Side-chain substitutions in a minibinder for a PIN domain protein

A tyrosine on a target helix, surrounded by binder side chains, is the landmark of this site. The target is a PIN domain-containing protein from Hyphomicrobiales, and the binder is a 68-residue minibinder. All structures and binding outcomes here are computed, not measured at the bench.

Target sequence: MSEEPSLLLDTCAMIFIANDSKIDPQASQEISDAAYDGRLYLSPMSAWEIGIGVAKGRLNLPIAPLDFVERFIERMSAKLSAISPAILIASSNLPGSPHGDPMDRILIATARALDMVLVTRDEPILRYSRNGHLRTLAC

Starting binder: QNEVTFFLRPRFGKDFLENFLKRLKTAELLSEKKVKVDGLTYSQYILRDPKGKIVTINIMSEEDFARQ

Structure prediction before any mutation:
Amino acid sequence: MSEEPSLLLDTCAMIFIANDSKIDPQASQEISDAAYDGRLYLSPMSAWEIGIGVAKGRLNLPIAPLDFVERFIERMSAKLSAISPAILIASSNLPGSPHGDPMDRILIATARALDMVLVTRDEPILRYSRNGHLRTLAC
Amino acid sequence: QNEVTFFLRPRFGKDFLENFLKRLKTAELLSEKKVKVDGLTYSQYILRDPKGKIVTINIMSEEDFARQ
């Protein structure tokens, strides 16, 4: 069994990987290791974010949003993280008062509850992690 | 005993394969060939890790990726 932490991709990280964008070499190594070990996760909330982003014209995909998410999971051998009432309620009471974006708060709460490292490029989230309430991997 | 299969983009896929081989120095390459899946060409690497797990790494050709 792997002793390494599970990784939770945020939506931007999923898109960067799918677009074959250059990512930090250390992040690439850790994401690769997690995928190989079966420790790579994404949240169902990222599917919501992708769906609404396409519907609002803020994100352009060459395929339907559901197909994008399902193919990402298959191609990366990724897993869906749990969503529960406990996680959703915890997102309202996060220590250190992170910014109020509901999606960020839910992802932070998910990573905290499931003991995962959140993979992200979002500066507010990376700054929040410096307070010790969340582990992050900058990609 | 277990099997896992990846279908990866060219840059990420090359990095993935390199990282896999560096991490698992005793992994055994079983097959290296070009395959077509859904009309796209991949470089396919089939490897066995030290615990006997079969890992298939398909890396999309740069030509096909650029066309998307």

That tyrosine is target Y36. Binder F20, R23, L24 and V55 lie against it, and binder D49 hydrogen-bonds to it. Elsewhere, the binder's first strand meets target R75 and M76, and the start of its first helix meets the target loop around D20. Each variant is made from the incumbent, the best design so far, and compared with it. Substitutions are always in the binder and carry forward only where stated.

1. Q: What does F7->L do in the first strand? A: It is predicted to be neutral. Both residues rest against target R75 and share a backbone-to-backbone hydrogen bond with it, an interaction that needs no aromatic ring.

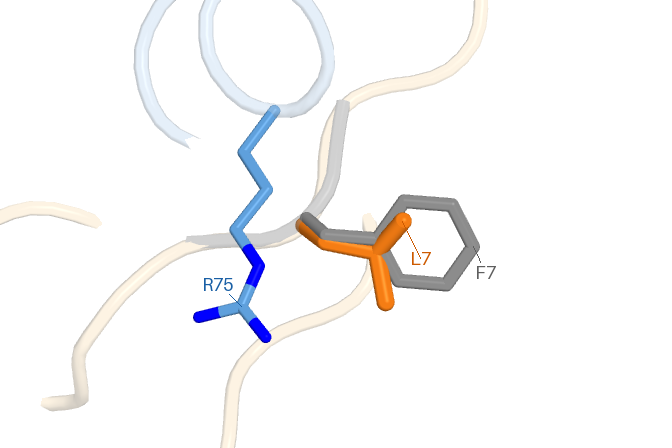
F7->L beside target R75, with the old side chain gray, the new one orange and the target blue. In every panel, a dashed line is a polar contact in that particular model; a bond that most other predictions lack is treated as absent in the text.

2. Q: How does R9->P fare in the loop after that strand? A: It scores above the starting design and becomes the incumbent. Arginine hydrogen-bonds to the backbone of target A18 but sits near the positive target R75. Proline gives up that bond and keeps the contact with target D20, while binder R11 loses touch with target K22. Relief of charge repulsion, a stiffer loop, or both may outweigh the losses.

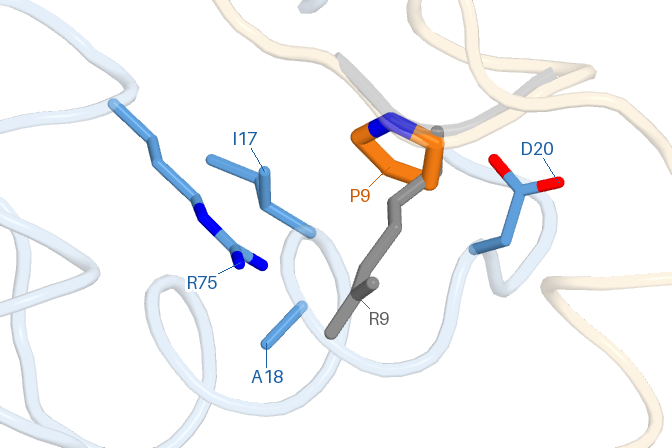
R9->P with target I17, A18, D20 and R75.

3. Q: What comes of adding a hydroxyl in the first helix, with F16->Y? A: The variant is predicted to bind more weakly. Either ring lies against target S32, so the contacts leave the loss unexplained. The hydroxyl may shed water without finding a partner.

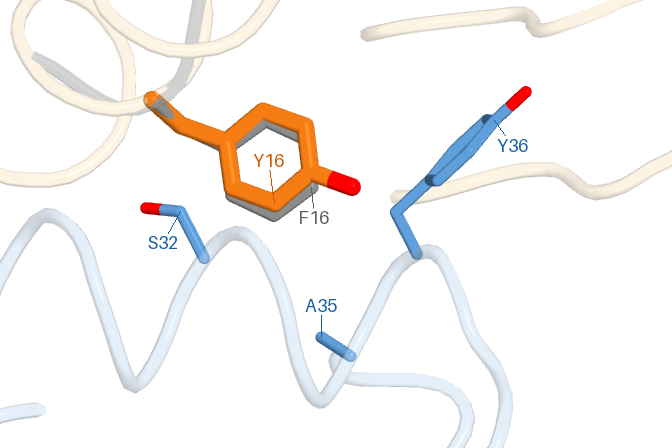
F16->Y with target S32, A35 and Y36.

4. Q: What follows from V55->A in the fourth strand? A: It is predicted to be beneficial, and is carried forward. Alanine still touches target Y36, and now binder V4 and K53 reach that residue too, K53 also hydrogen-bonding to its backbone. The smaller side chain plausibly lets the sheet settle closer around the tyrosine.

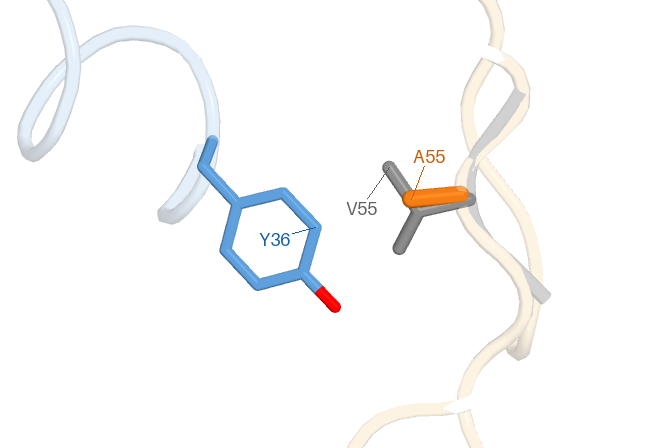
V55->A beside target Y36.

5. Q: Does K14->R in the first helix matter? A: It scores level with the incumbent. The positive charge is preserved, and neither side chain has a lasting contact with the target.

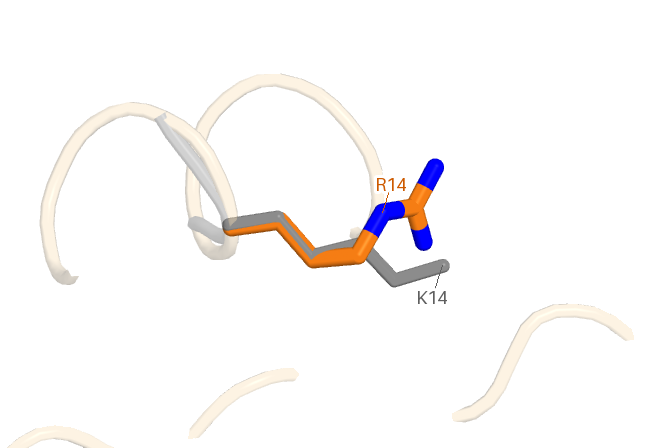
K14->R, with no target residue near enough to draw.

6. Q: What about V4->I in the first strand? A: It is predicted to be tolerated, with no gain. Isoleucine keeps valine's contact with target Y36 and also reaches target S77. An added contact need not improve a design.

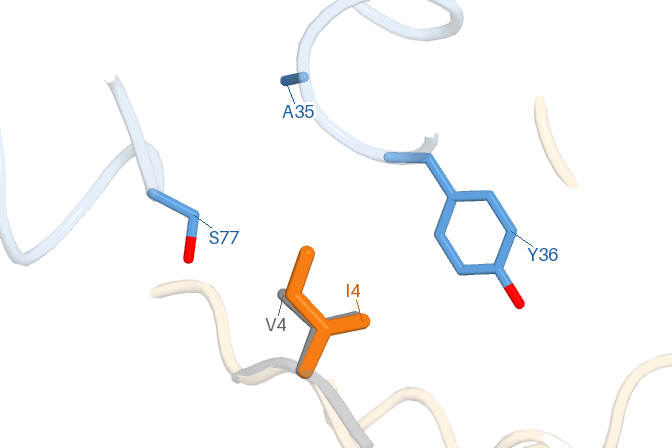
V4->I with target A35, Y36 and S77.

7. Q: How does the same strand respond to F6->L? A: The substitution is predicted to be deleterious. Phenylalanine spans target A35, Y36, M76 and S77, whereas leucine holds only M76 and S77. New contacts from binder L8 to target M76 and binder F16 to target Y36 apparently cannot replace a ring that bridges these parts of the site.

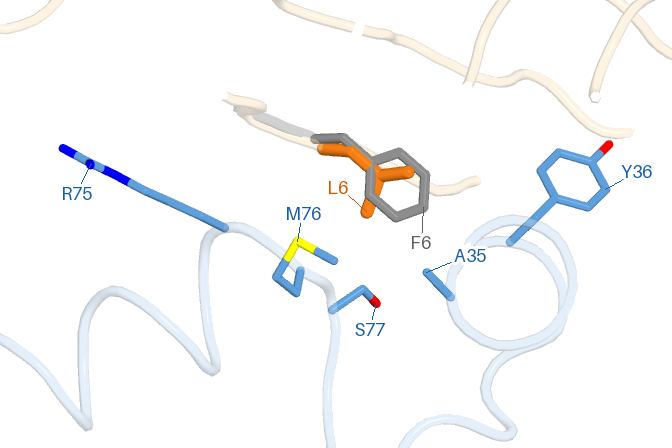
F6->L with target A35, Y36, R75, M76 and S77.

8. Q: What happens with F12->W, early in the first helix? A: The variant scores below the incumbent. Tryptophan retains the contacts with target I17, I23 and I31 and the backbone hydrogen bond to target D20, but loses target M76. The larger ring may sit awkwardly in this hydrophobic patch.

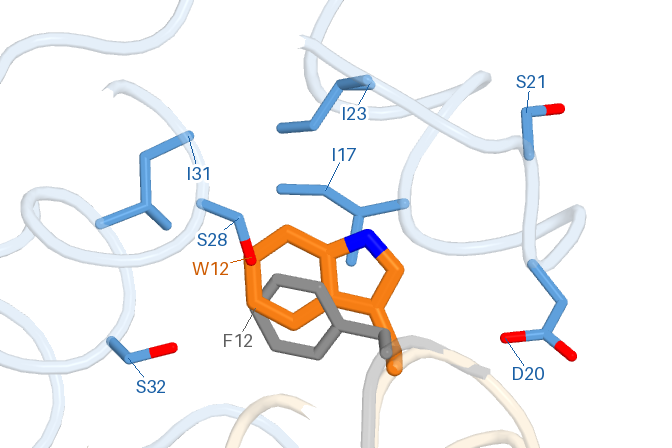
F12->W with target residues including I17, D20, I23 and I31.

9. Q: What is the effect of T56->I in the fourth strand? A: Predicted binding is about the same. Neither residue steadily engages the target, so the added hydrophobic surface seems to offer the interface nothing.

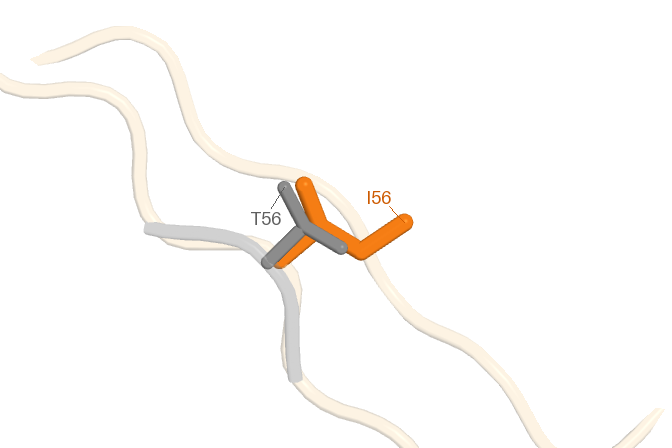
T56->I, with no target residue within drawing range.

10. Q: How does F6->W, a larger ring in the first strand, compare? A: It is predicted to bind worse. Tryptophan keeps phenylalanine's partners and adds a hydrogen bond to the backbone of target M76, and the binder's first helix gains contacts too. However, binder V4 and A55 both lose target Y36, which suggests that the bulk pries the sheet away from the tyrosine.

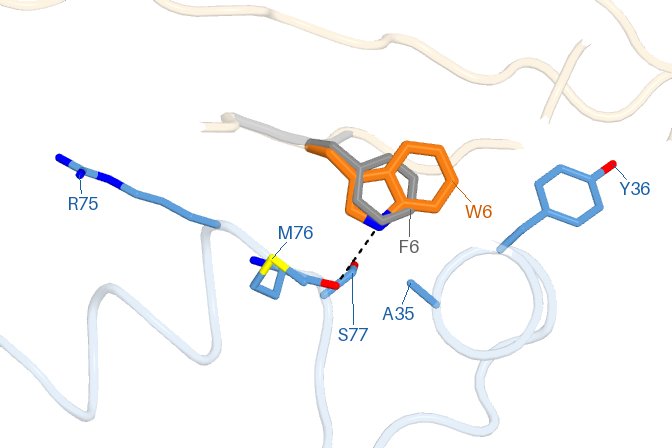
F6->W with target A35, Y36, R75, M76 and S77.

11. Q: What if F16->S removes a ring from the first helix? A: The change is predicted to be neutral. Serine only grazes target S32, but binder F20 now touches that residue, and binder N19 hydrogen-bonds to target S32 and D33. These neighbours may make up for the ring.

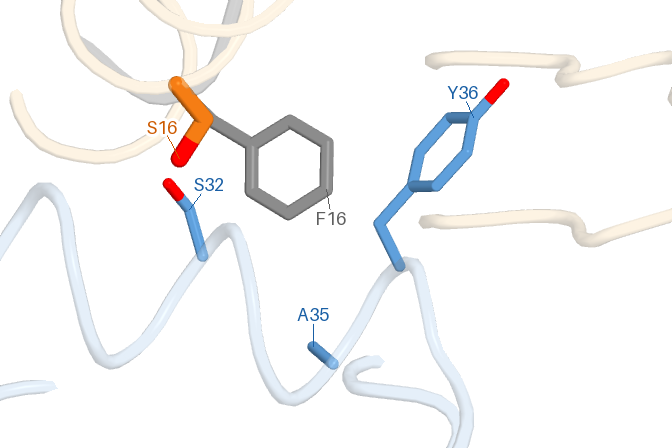
F16->S with target S32, A35 and Y36.

12. Q: Where does F7->Y, in the first strand, rank? A: It scores alongside the incumbent. The backbone hydrogen bond and the contact with target R75 persist, as they do with leucine, so the main chain probably matters most here.

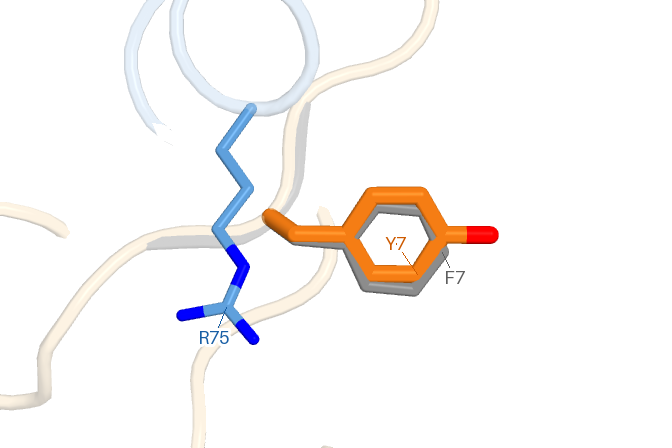
F7->Y beside target R75.

13. Q: What does P10->K do at the start of the first helix? A: It is predicted to be severely damaging. Proline only brushes target D20, and lysine actually gains a backbone hydrogen bond to it, so the contacts do not explain the drop. Proline often suits a helix's first turn, and may hold this segment in shape.

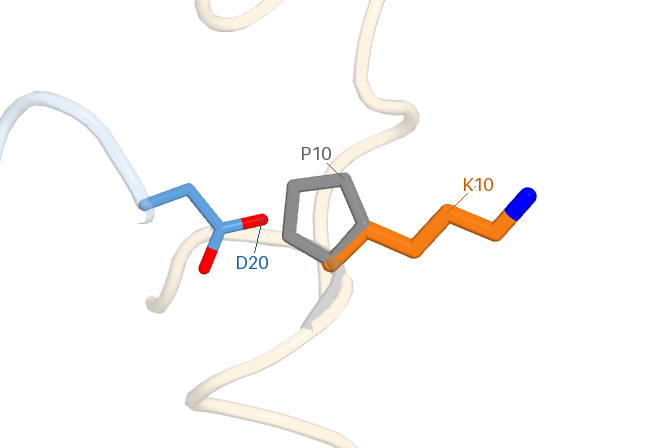
P10->K beside target D20.

14. Q: And D15->E, further along that helix? A: It is predicted to be neutral. Aspartate hardly reaches target S28, while the longer glutamate hydrogen-bonds to it. Such a bond may be worth little more than the bonds to water it replaces.

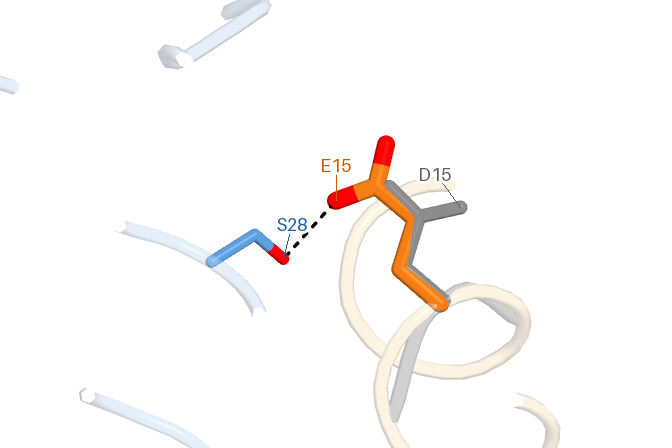
D15->E beside target S28.

15. Q: How does L24->S fare in the loop after the helix? A: It is predicted to be tolerated. Leucine's contact with target Y36 disappears, while binder R23 gains a hydrogen bond to the backbone of target D33. Either the changes offset each other or leucine contributes little.

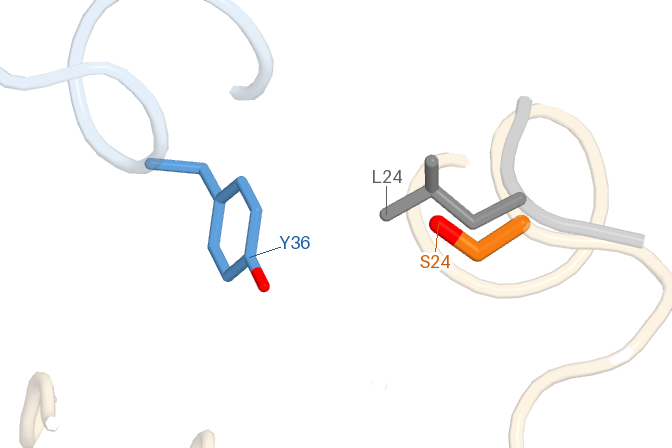
L24->S near target Y36.

16. Q: What results from the polar substitution F12->Q in the first helix? A: The variant scores about even with the incumbent. Glutamine loses target I23, I31 and M76, keeps target I17 and its own backbone's bond to target D20, and hydrogen-bonds to the backbone of target S21. Binder F16 picks up target M76, so polar bonding and repacking may together compensate.

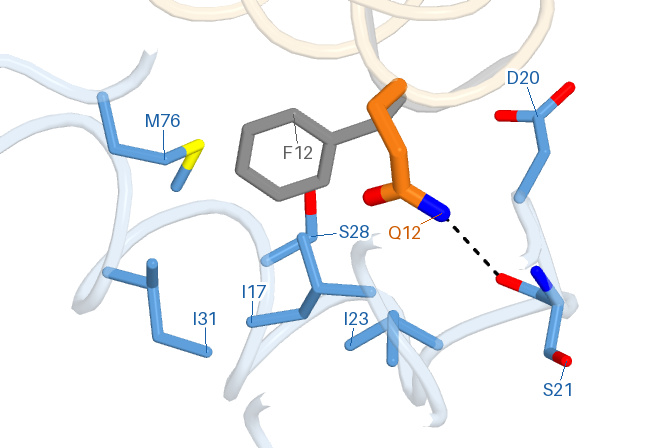
F12->Q with target residues including I17, D20, S21 and M76.

17. Q: What about an amide one turn later, F16->N? A: It is predicted to be deleterious. Asparagine replaces the ring's contact with target S32 by a hydrogen bond. Binder L24 and D49 no longer press against target Y36, though binder R23 now does. Since serine is tolerated here, that rearrangement is a likelier cause than loss of the ring alone.

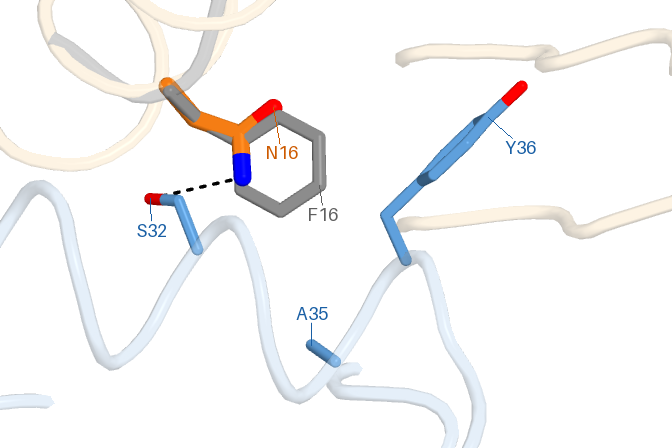
F16->N with target S32, A35 and Y36.

18. Q: What does L24->Y do in the loop after the first helix? A: The variant is predicted to bind more tightly and becomes the incumbent. Tyrosine, like leucine, lies against target Y36, while binder D49 loses its packing there. No new partner accounts for the gain, but a broad aromatic face may suit the target's ring better.

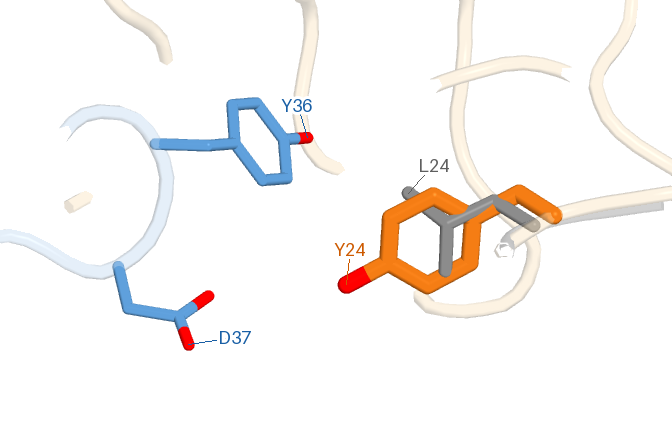
L24->Y with target Y36 and D37.

19. Q: Does adding a charge to the first helix with N19->D change anything? A: It is predicted to be neutral. The two side chains are similar in shape, and each rests against the uncharged target Q29.

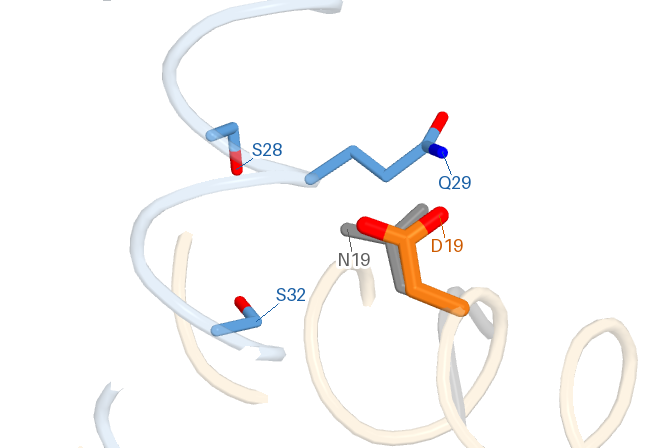
N19->D with target S28, Q29 and S32.

The best design overall carries R9->P, V55->A and L24->Y, and is predicted to bind far better than the start, with a confidently modelled interface.

Final binder: QNEVTFFLPPRFGKDFLENFLKRYKTAELLSEKKVKVDGLTYSQYILRDPKGKIATINIMSEEDFARQ

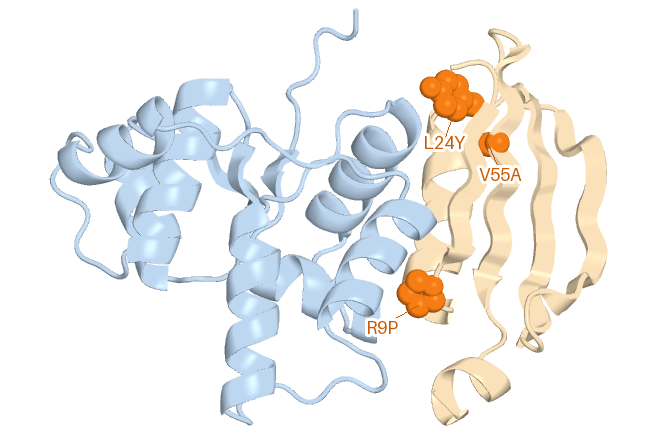
The final complex, with the target pale blue, the binder pale orange and the side chains that differ from the start as orange spheres.

What does this target want from a binder? The predictions favor a close fit around target Y36: a small alanine at binder position 55, tyrosine at 24, and phenylalanine at 6 to bridge across to target M76. Binder V4, F20, D49 and K53 complete that enclosure, and binder R23 forms salt bridges with target D33 and D37. Near target D20, they favor proline at binder positions 9 and 10. Binder positions 7 and 12 supply backbone hydrogen bonds and allow some freedom of side chain: leucine or tyrosine can replace phenylalanine at 7, and glutamine can at 12.

In the binder, the predictions argue most strongly against lysine at 10, and also against arginine at 9, leucine or tryptophan at 6, tryptophan at 12, and tyrosine or asparagine at 16. Throughout, they appear to reward fit and backbone shape more reliably than an extra hydrogen bond.